# Nanobody design against an ester cyclase

The target is an ester cyclase from leotiomyceta.

Target sequence: MRDRMARFIEFINTGDETIGKEVVSESAIFHVPFGSEPLKGLGGYMQILGMMRSAYPDIQWSLEETVVEKDTIVARFNISGTHQGEFFGFPASGRQVRSRAMNIYRFADGKIVEERGLPDIFGMMVQIGAIPVPGPQ

Starting nanobody (VHH), numbered sequentially along the chain: QVQLVESGGGVVQPGRSLRLSCAASGFTASIYLEGWYRQAPGKQRELVAYIFSLMGIIRYADSVKGRFTISRDNSKNTMYLQMNSLKPEDTAVYYCARLEYSKNAYRYWGQGTQVTVSS

Predicted starting complex, target first:
């Protein structure tokens, strides 16, 4: 499963659909953390990539650690990019962003069939200046 | 073959109301921004209001806050702009637009509908 995760990271960092088809099930379910309906299959996940790259054209994910149990991987990512497009309604700030995510992936037949992600959107919003830094003002 | 069709524009007196509609068809993405832009003669196209499909986030330009209301009827796949207390400076061609995400982000535009506010 570690080599499957490495291939998935290559997919999300390149947007290469050929790689995506190797590692993402056609029936895969991707849960979005904010109450939206789950996204389905490779085409569904490509919407997440499209949204992130429209705001951060140079975005890169780096796999920092994993916990593996049977058919499940918990993966922690670092995320880096430059805020050069609209993100959640906030215009480009030009600022560098370093964020993270912790995602749970379930596998079947060597492919991802389900993802539950928890990206640090708050941290990203603080870094781009959309939300003030918490604490005494 | 995706399509956005605006309707509801017209000529009205200051202080009156209009409701614009934008019927969408052919779109399949679940992550999108839908909104209204306007372009007055000799000016750049500007954002009026939008709805982001994630979390249902709604935003307005400062110039229309409290007077305009954006909404969506998902069963009809139609977006609305209720424009109250119209002013001469609201005179413009109003465009509905949809930004869809897939491999790339792409913004689609309707044909525009004229709104004229004059005494």
């Amino acid at each position: 499963m570690r080599d499957r995760m490495a291939r998935f990271i290559e997919f999300i960092n390149t947007g290469d659909e050929t790689i995506g088809k190797e590692v993402v099930s056609e029936s895969a379910i991707f849960h979005v953390p904010f109450g939206s309906e789950p996204l389905k299959g490779l085409g569904g996940y490509m919407q997440i990539l499209g949204m992130m790259r429209s705001a951060y054209p140079d975005i890169q994910w780096s796999l920092e650690e994993t916990v593996v149990e049977k058919d499940t991987i918990v993966a922690r990512f670092n995320i880096s990019g430059t805020h050069q497009g609209e993100f959640f309604g906030f215009p480009a700030s030009g600022r560098q962003v370093r964020s993270r995510a912790m995602n749970i992936y379930r596998f079947a037949d060597g492919k991802i069939v389900e993802e539950r992600g928890l990206p640090d959107i708050f941290g990203m919003m603080v870094q781009i200046g959309a939300i003030p830094v918490p604490g005494p003002q | 073959q995706v399509q956005l069709v605006e309707s509801g524009g017209g000529v009205v007196q200051p202080g009156r109301s209009l409701r614009l509609s934008c019927a969408a068809s052919g779109f399949t993405a679940s992550i999108y921004l839908e909104g209204w832009y306007r372009q007055a003669p000799g000016k750049q196209r500007e954002l009026v209001a939008y709805i982001f499909s994630l979390m249902g986030i709604i935003r307005y330009a400062d110039s229309v806050k409290g007077r305009f209301t954006i909404s969506r009827d998902n069963s009809k796949n139609t977006m609305y702009l209720q424009m109250n207390s119209l002013k001469p400076e609201d005179t413009a061609v109003y465009y509905c637009a949809r930004l869809e995400y897939s491999k790339n982000a792409y913004r689609y535009w309707g044909q525009g509908t004229q709104v004229t506010v004059s005494s």

All structures here are modeled, and every effect on binding is a prediction drawn from them, not a measurement.

## Binder position 99 and the middle of CDR2

Round 1 makes p.Leu99Lys in the binder's CDR3, and predicted affinity rises. Leu99 has no lasting contact with the target, whereas the lysine forms a salt bridge with target Glu86 and a hydrogen bond to target Ser54. Binder Tyr101 also gains a hydrogen bond to Glu86 while leaving target Gln47, and binder Ile31 comes off target Leu39. Giving the carboxylate a positive partner probably outweighs the lost packing. This variant becomes the incumbent, the design on which further replacements are made.

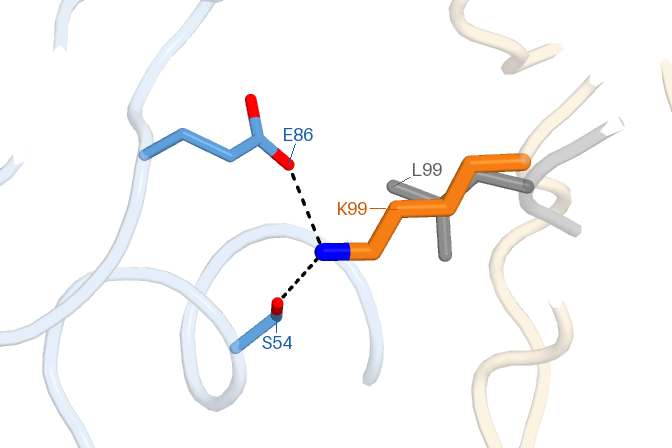
The p.Leu99Lys replacement, with the old side chain in gray, the new one in orange, and target Ser54 and Glu86 in blue. The close-ups each come from a single predicted structure, whose polar contacts are dashed; some don't hold up in repeat predictions, and the text doesn't count them.

Round 2 tries p.Met55Gly in CDR2, and the prediction is essentially unchanged. Met55 lies against target Phe34 and Phe88, while glycine only grazes target Phe34 and Ser36. New packing elsewhere may compensate, as binder Ile31 meets target Leu39 and binder Leu54 meets target Val32. The incumbent keeps Met55.

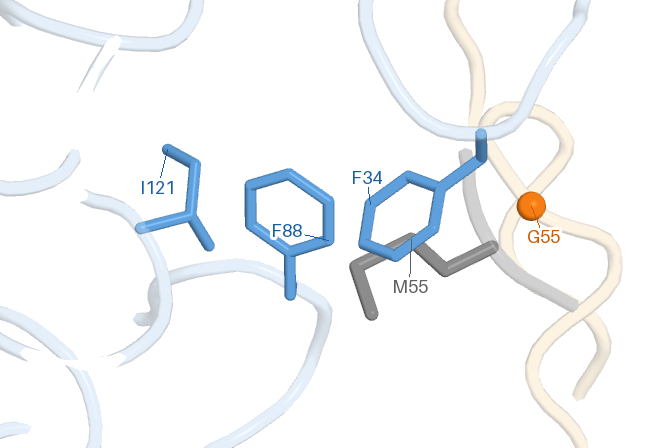
The site of p.Met55Gly, with target Phe34, Phe88 and Ile121.

In round 3, the CDR2 replacement p.Leu54Trp comes out behind in the prediction. Leucine rests on target Met51 and Phe88. Tryptophan keeps those partners and adds target Val32, Pro33 and Phe34, so the contacts alone do not explain the loss. Touching more of the target need not mean fitting it better, and Leu54 stays.

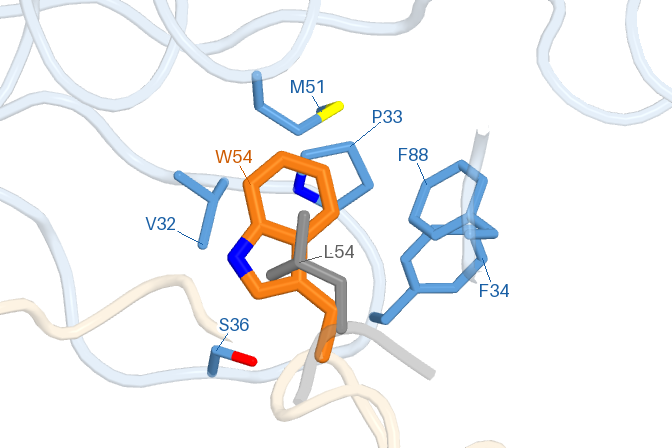
The p.Leu54Trp replacement among target Val32, Pro33, Phe34, Ser36, Met51 and Phe88.

Round 4 introduces p.Ile57Tyr, also in CDR2, and predicted affinity falls sharply. Ile57 sits against the rings of target Phe88 and Phe90. The tyrosine variant cannot be placed reliably on the target, so there are no new contacts to interpret. Possibly this aromatic patch suits a compact aliphatic side chain better than a long ring with a polar tip. The incumbent stands.

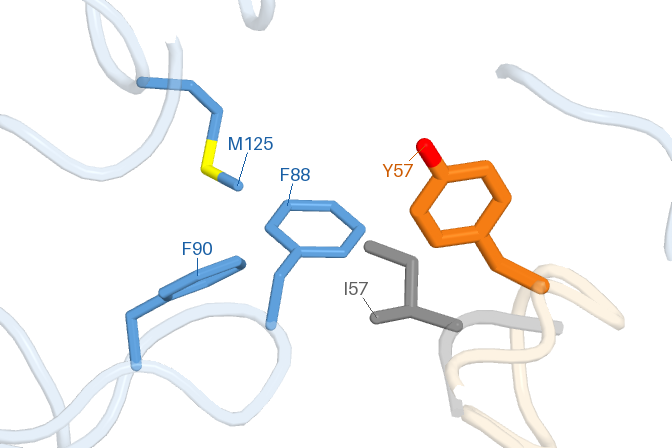
The p.Ile57Tyr replacement beside target Phe88, Phe90 and Met125.

## Binder residues facing target Gly89

Round 5 brings p.Tyr50Thr in CDR2, for a large predicted gain. Tyr50 presses against target Gly89 and hydrogen-bonds to its backbone, whereas threonine hardly reaches it. Other contacts shift as well: binder Leu33 now packs against target Glu86, binder Arg59 reaches target Pro91, and binder Leu54 exchanges target Met51 for Val32. The smaller side chain may let its neighbors settle against the target loop, which appears to be worth more than the lost hydrogen bond. Thr50 joins Lys99 in the incumbent.

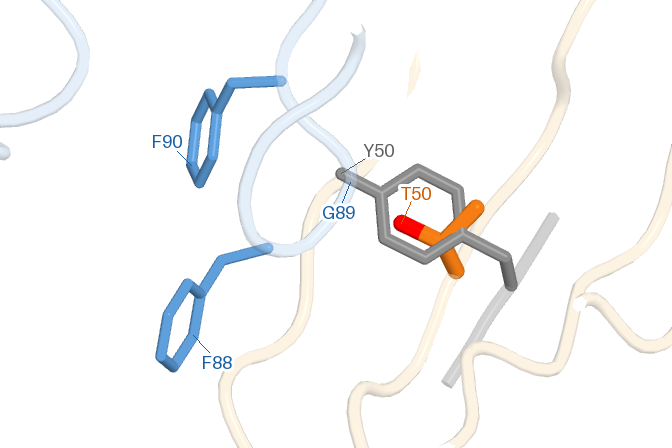
The site of p.Tyr50Thr, with target Phe88, Gly89 and Phe90.

Round 6 tests p.Leu33Gly in CDR1, which comes out far behind in the prediction. Leu33 covers target Glu86 and Gly89, and without it the modeling yields no trustworthy arrangement of the complex. Glycine removes the packing surface and makes the backbone more flexible, and either could be responsible. Leu33 is retained.

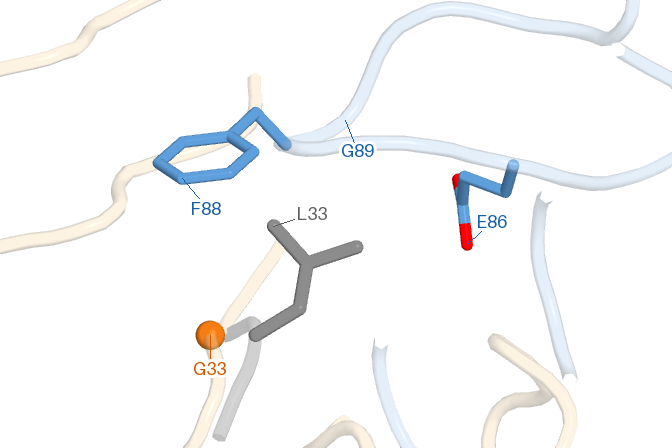
The p.Leu33Gly variant laid onto the incumbent's pose, with target Glu86, Phe88 and Gly89.

## Charged side chains of CDR3

With p.Lys103Gln in round 7, predicted affinity holds about level. Lys103 forms a salt bridge with target Glu17, while the neutral glutamine only brushes Glu17 and target Met46. This ion pair seems to contribute little, perhaps because water competes well for both charges. The incumbent is unchanged.

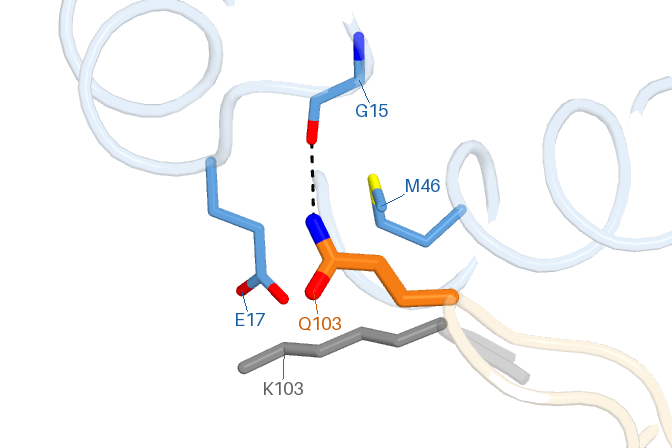
The p.Lys103Gln replacement near target Gly15, Glu17 and Met46.

Round 8 reverses a charge with p.Arg107Glu, and the variant comes out ahead in the prediction. Neither arginine nor glutamate keeps a steady hold on the target, so direct contacts offer no explanation. A longer-range electrostatic effect or a change in the preferred shape of CDR3 is possible. Glu107 is carried forward with Thr50 and Lys99.

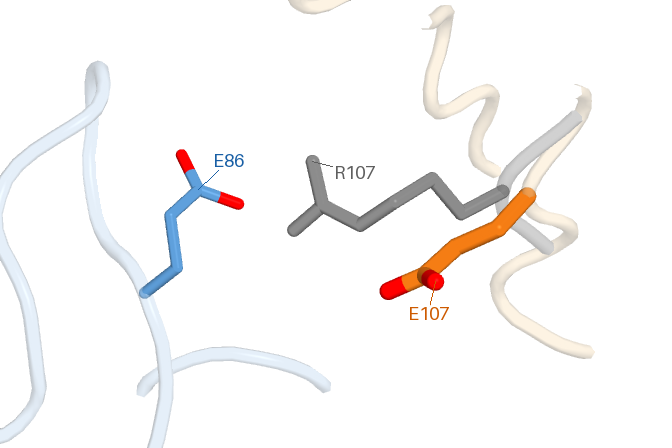
The site of p.Arg107Glu, shown with target Glu86.

## CDR2 and CDR3 along the target's loops and helix

Round 9 restores the starting CDR2 residue with p.Thr50Tyr, and the predicted loss is large. Where threonine only skims target Gly89, tyrosine packs against target Phe88 and Gly89 and recovers its hydrogen bond to the Gly89 backbone. Meanwhile, binder Leu33 loses target Glu86 and Gly89, and binder Arg59 loses target Pro91. This mirrors round 5 and supports the inference that the ring makes its own contacts at its neighbors' expense. Thr50 stays.

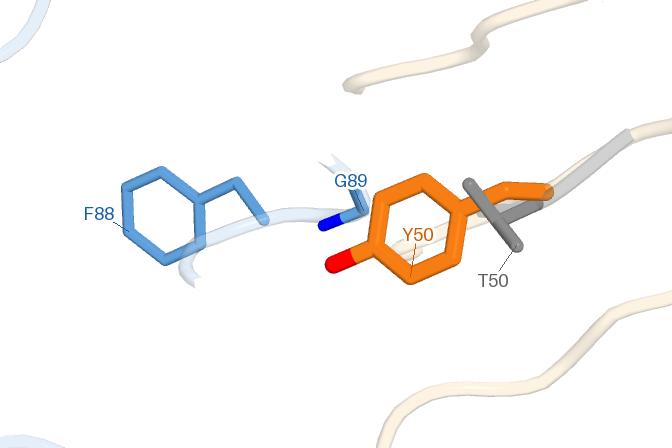
The p.Thr50Tyr replacement beside target Phe88 and Gly89.

Round 10 is a reversion in CDR3, p.Lys99Leu, and predicted affinity falls steeply. The salt bridge to target Glu86 gives way to a glancing contact from a side chain that cannot pair with a charge. Together with round 1, this suggests that the ion pair matters both with and without the other adopted replacements. The incumbent keeps Lys99.

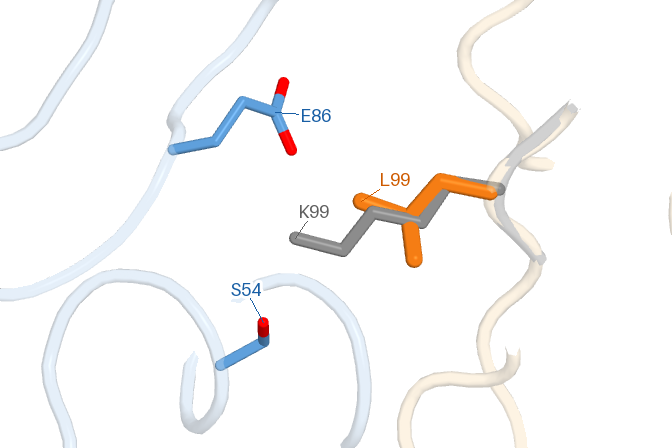
The site of p.Lys99Leu, with target Ser54 and Glu86.

In round 11, p.Ser102Asn in CDR3 gives a predicted loss. Serine makes only faint contact with target Met46, Gln47 and Gly50, and asparagine is similarly tentative with Met46 and Gly50. So small a difference in contacts does not account for the outcome. Ser102 remains.

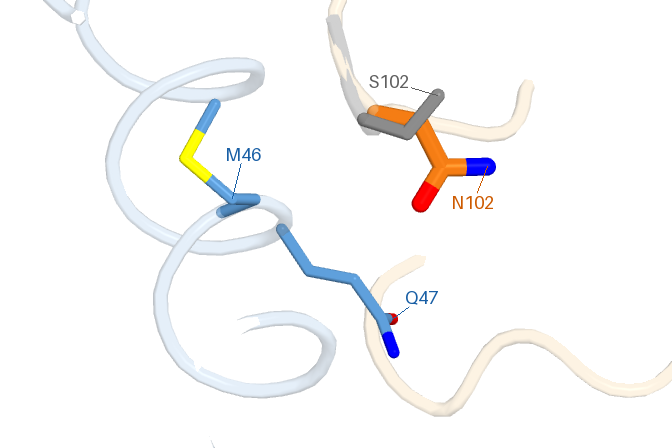
The p.Ser102Asn replacement near target Met46 and Gln47.

Round 12 makes p.Phe52Ile in CDR2 and finishes far behind the incumbent in the prediction. Phe52 spans target Met51 in the helix and Phe88 in the loop, but isoleucine reaches only Phe88. Binder Leu54 gains a backbone-to-backbone hydrogen bond with target Gly35 yet leaves Phe88, and binder Arg59 comes away from target Pro91. The broad aromatic ring probably fills a hydrophobic space that the shorter, branched side chain cannot. Phe52 is kept.

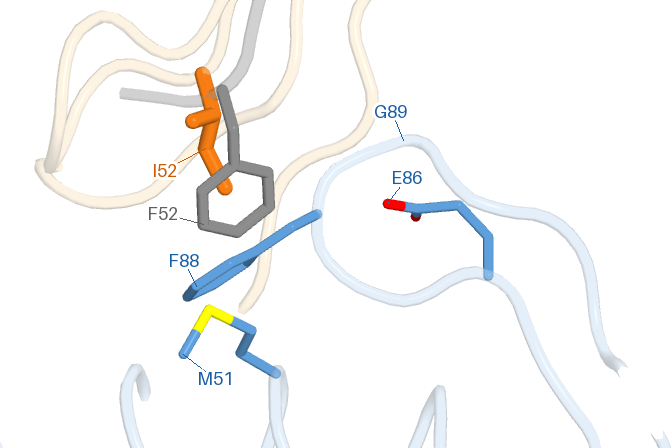
The p.Phe52Ile replacement among target Met51, Glu86, Phe88 and Gly89.

Round 13 tries p.Arg59Trp in CDR2, with a large predicted loss. Arg59 lies along target Phe90 and Pro91 and hydrogen-bonds to the backbone of target Gly89. Tryptophan packs against the same stretch without that bond, and binder Leu54 loses target Val32. Arginine's flexible stem and polar tip seem to suit this loop better than a rigid indole. The incumbent stands.

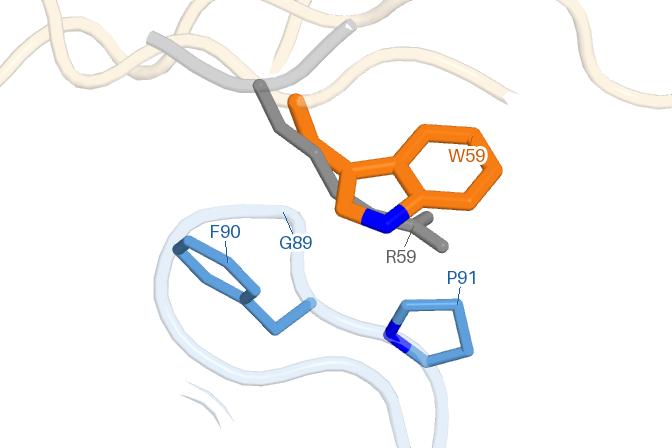
The site of p.Arg59Trp, with target Gly89, Phe90 and Pro91.

## Binder residues near target Gln47

Round 14 puts p.Ser102Lys into CDR3, and the prediction is roughly a tie. Lysine, like serine, only brushes target Met46, Gln47 and Gly50. Since this longer side chain is tolerated, size alone is unlikely to explain the result with asparagine in round 11. Ser102 stays in the incumbent.

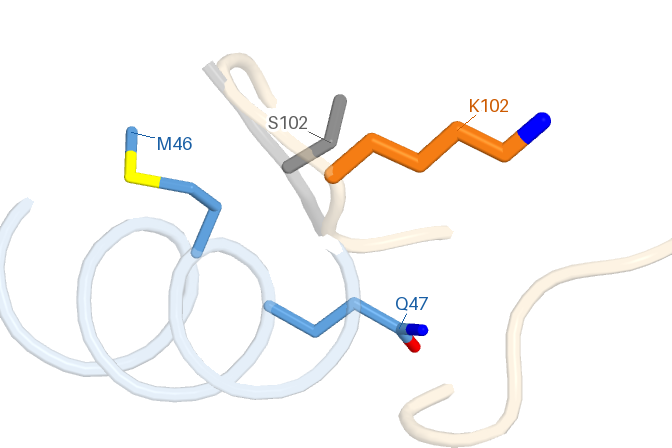
The p.Ser102Lys replacement near target Met46 and Gln47.

In round 15, p.Ala29Gln in CDR1 leaves predicted affinity about where it is. Alanine scarcely reaches target Gln47, while glutamine packs against it. The added contact may be too modest to repay the cost of ordering a flexible polar side chain. The replacement is not adopted.

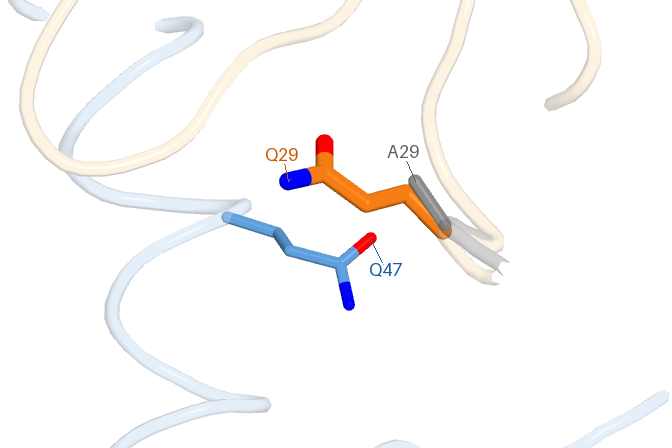
The p.Ala29Gln replacement beside target Gln47.

## The interface as a whole

The best design overall is the incumbent from round 8, carrying p.Tyr50Thr, p.Leu99Lys and p.Arg107Glu. It comes out far ahead of the starting nanobody in the prediction, and its interface is modeled with confidence.

Final sequence: QVQLVESGGGVVQPGRSLRLSCAASGFTASIYLEGWYRQAPGKQRELVATIFSLMGIIRYADSVKGRFTISRDNSKNTMYLQMNSLKPEDTAVYYCARKEYSKNAYEYWGQGTQVTVSS

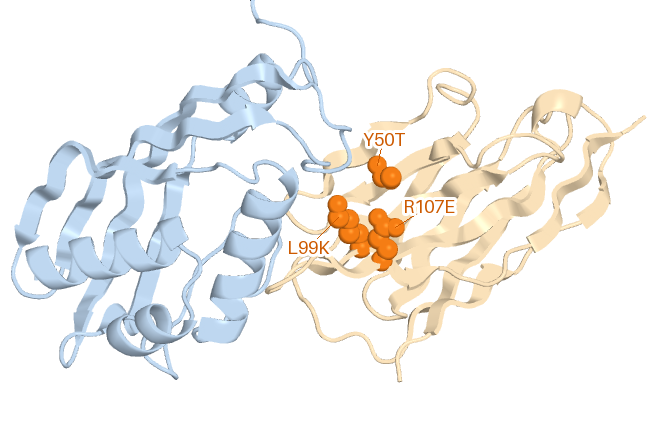
The final complex, with the target in pale blue, the binder in pale orange, and the side chains that differ from the start as orange spheres.

The predictions favor a binder that fits closely around the target loop from Glu86 to Pro91 and reaches across to target Met51. On the binder, that means aromatic Phe52, aliphatic Leu33, Leu54 and Ile57, a positive Lys99 opposite target Glu86, and Arg59 bonding to the backbone of target Gly89. The smaller threonine is preferred to tyrosine at binder position 50, and glutamate to arginine at 107, though the latter has no clear structural cause. Binder Ser30, Ile31 and Tyr101 engage the target helix from Gln47 to Ser54, but no round varies them.

The predictions argue against bulky rings at binder positions 50, 54, 57 and 59, as well as glycine at 33, isoleucine at 52, leucine at 99 and asparagine at 102. Binder positions 29, 55 and 103 tolerate the replacements tried without a predicted gain. Throughout, the computed preference is for side chains that fit well alongside their neighbors, even when a larger one would touch more of the target.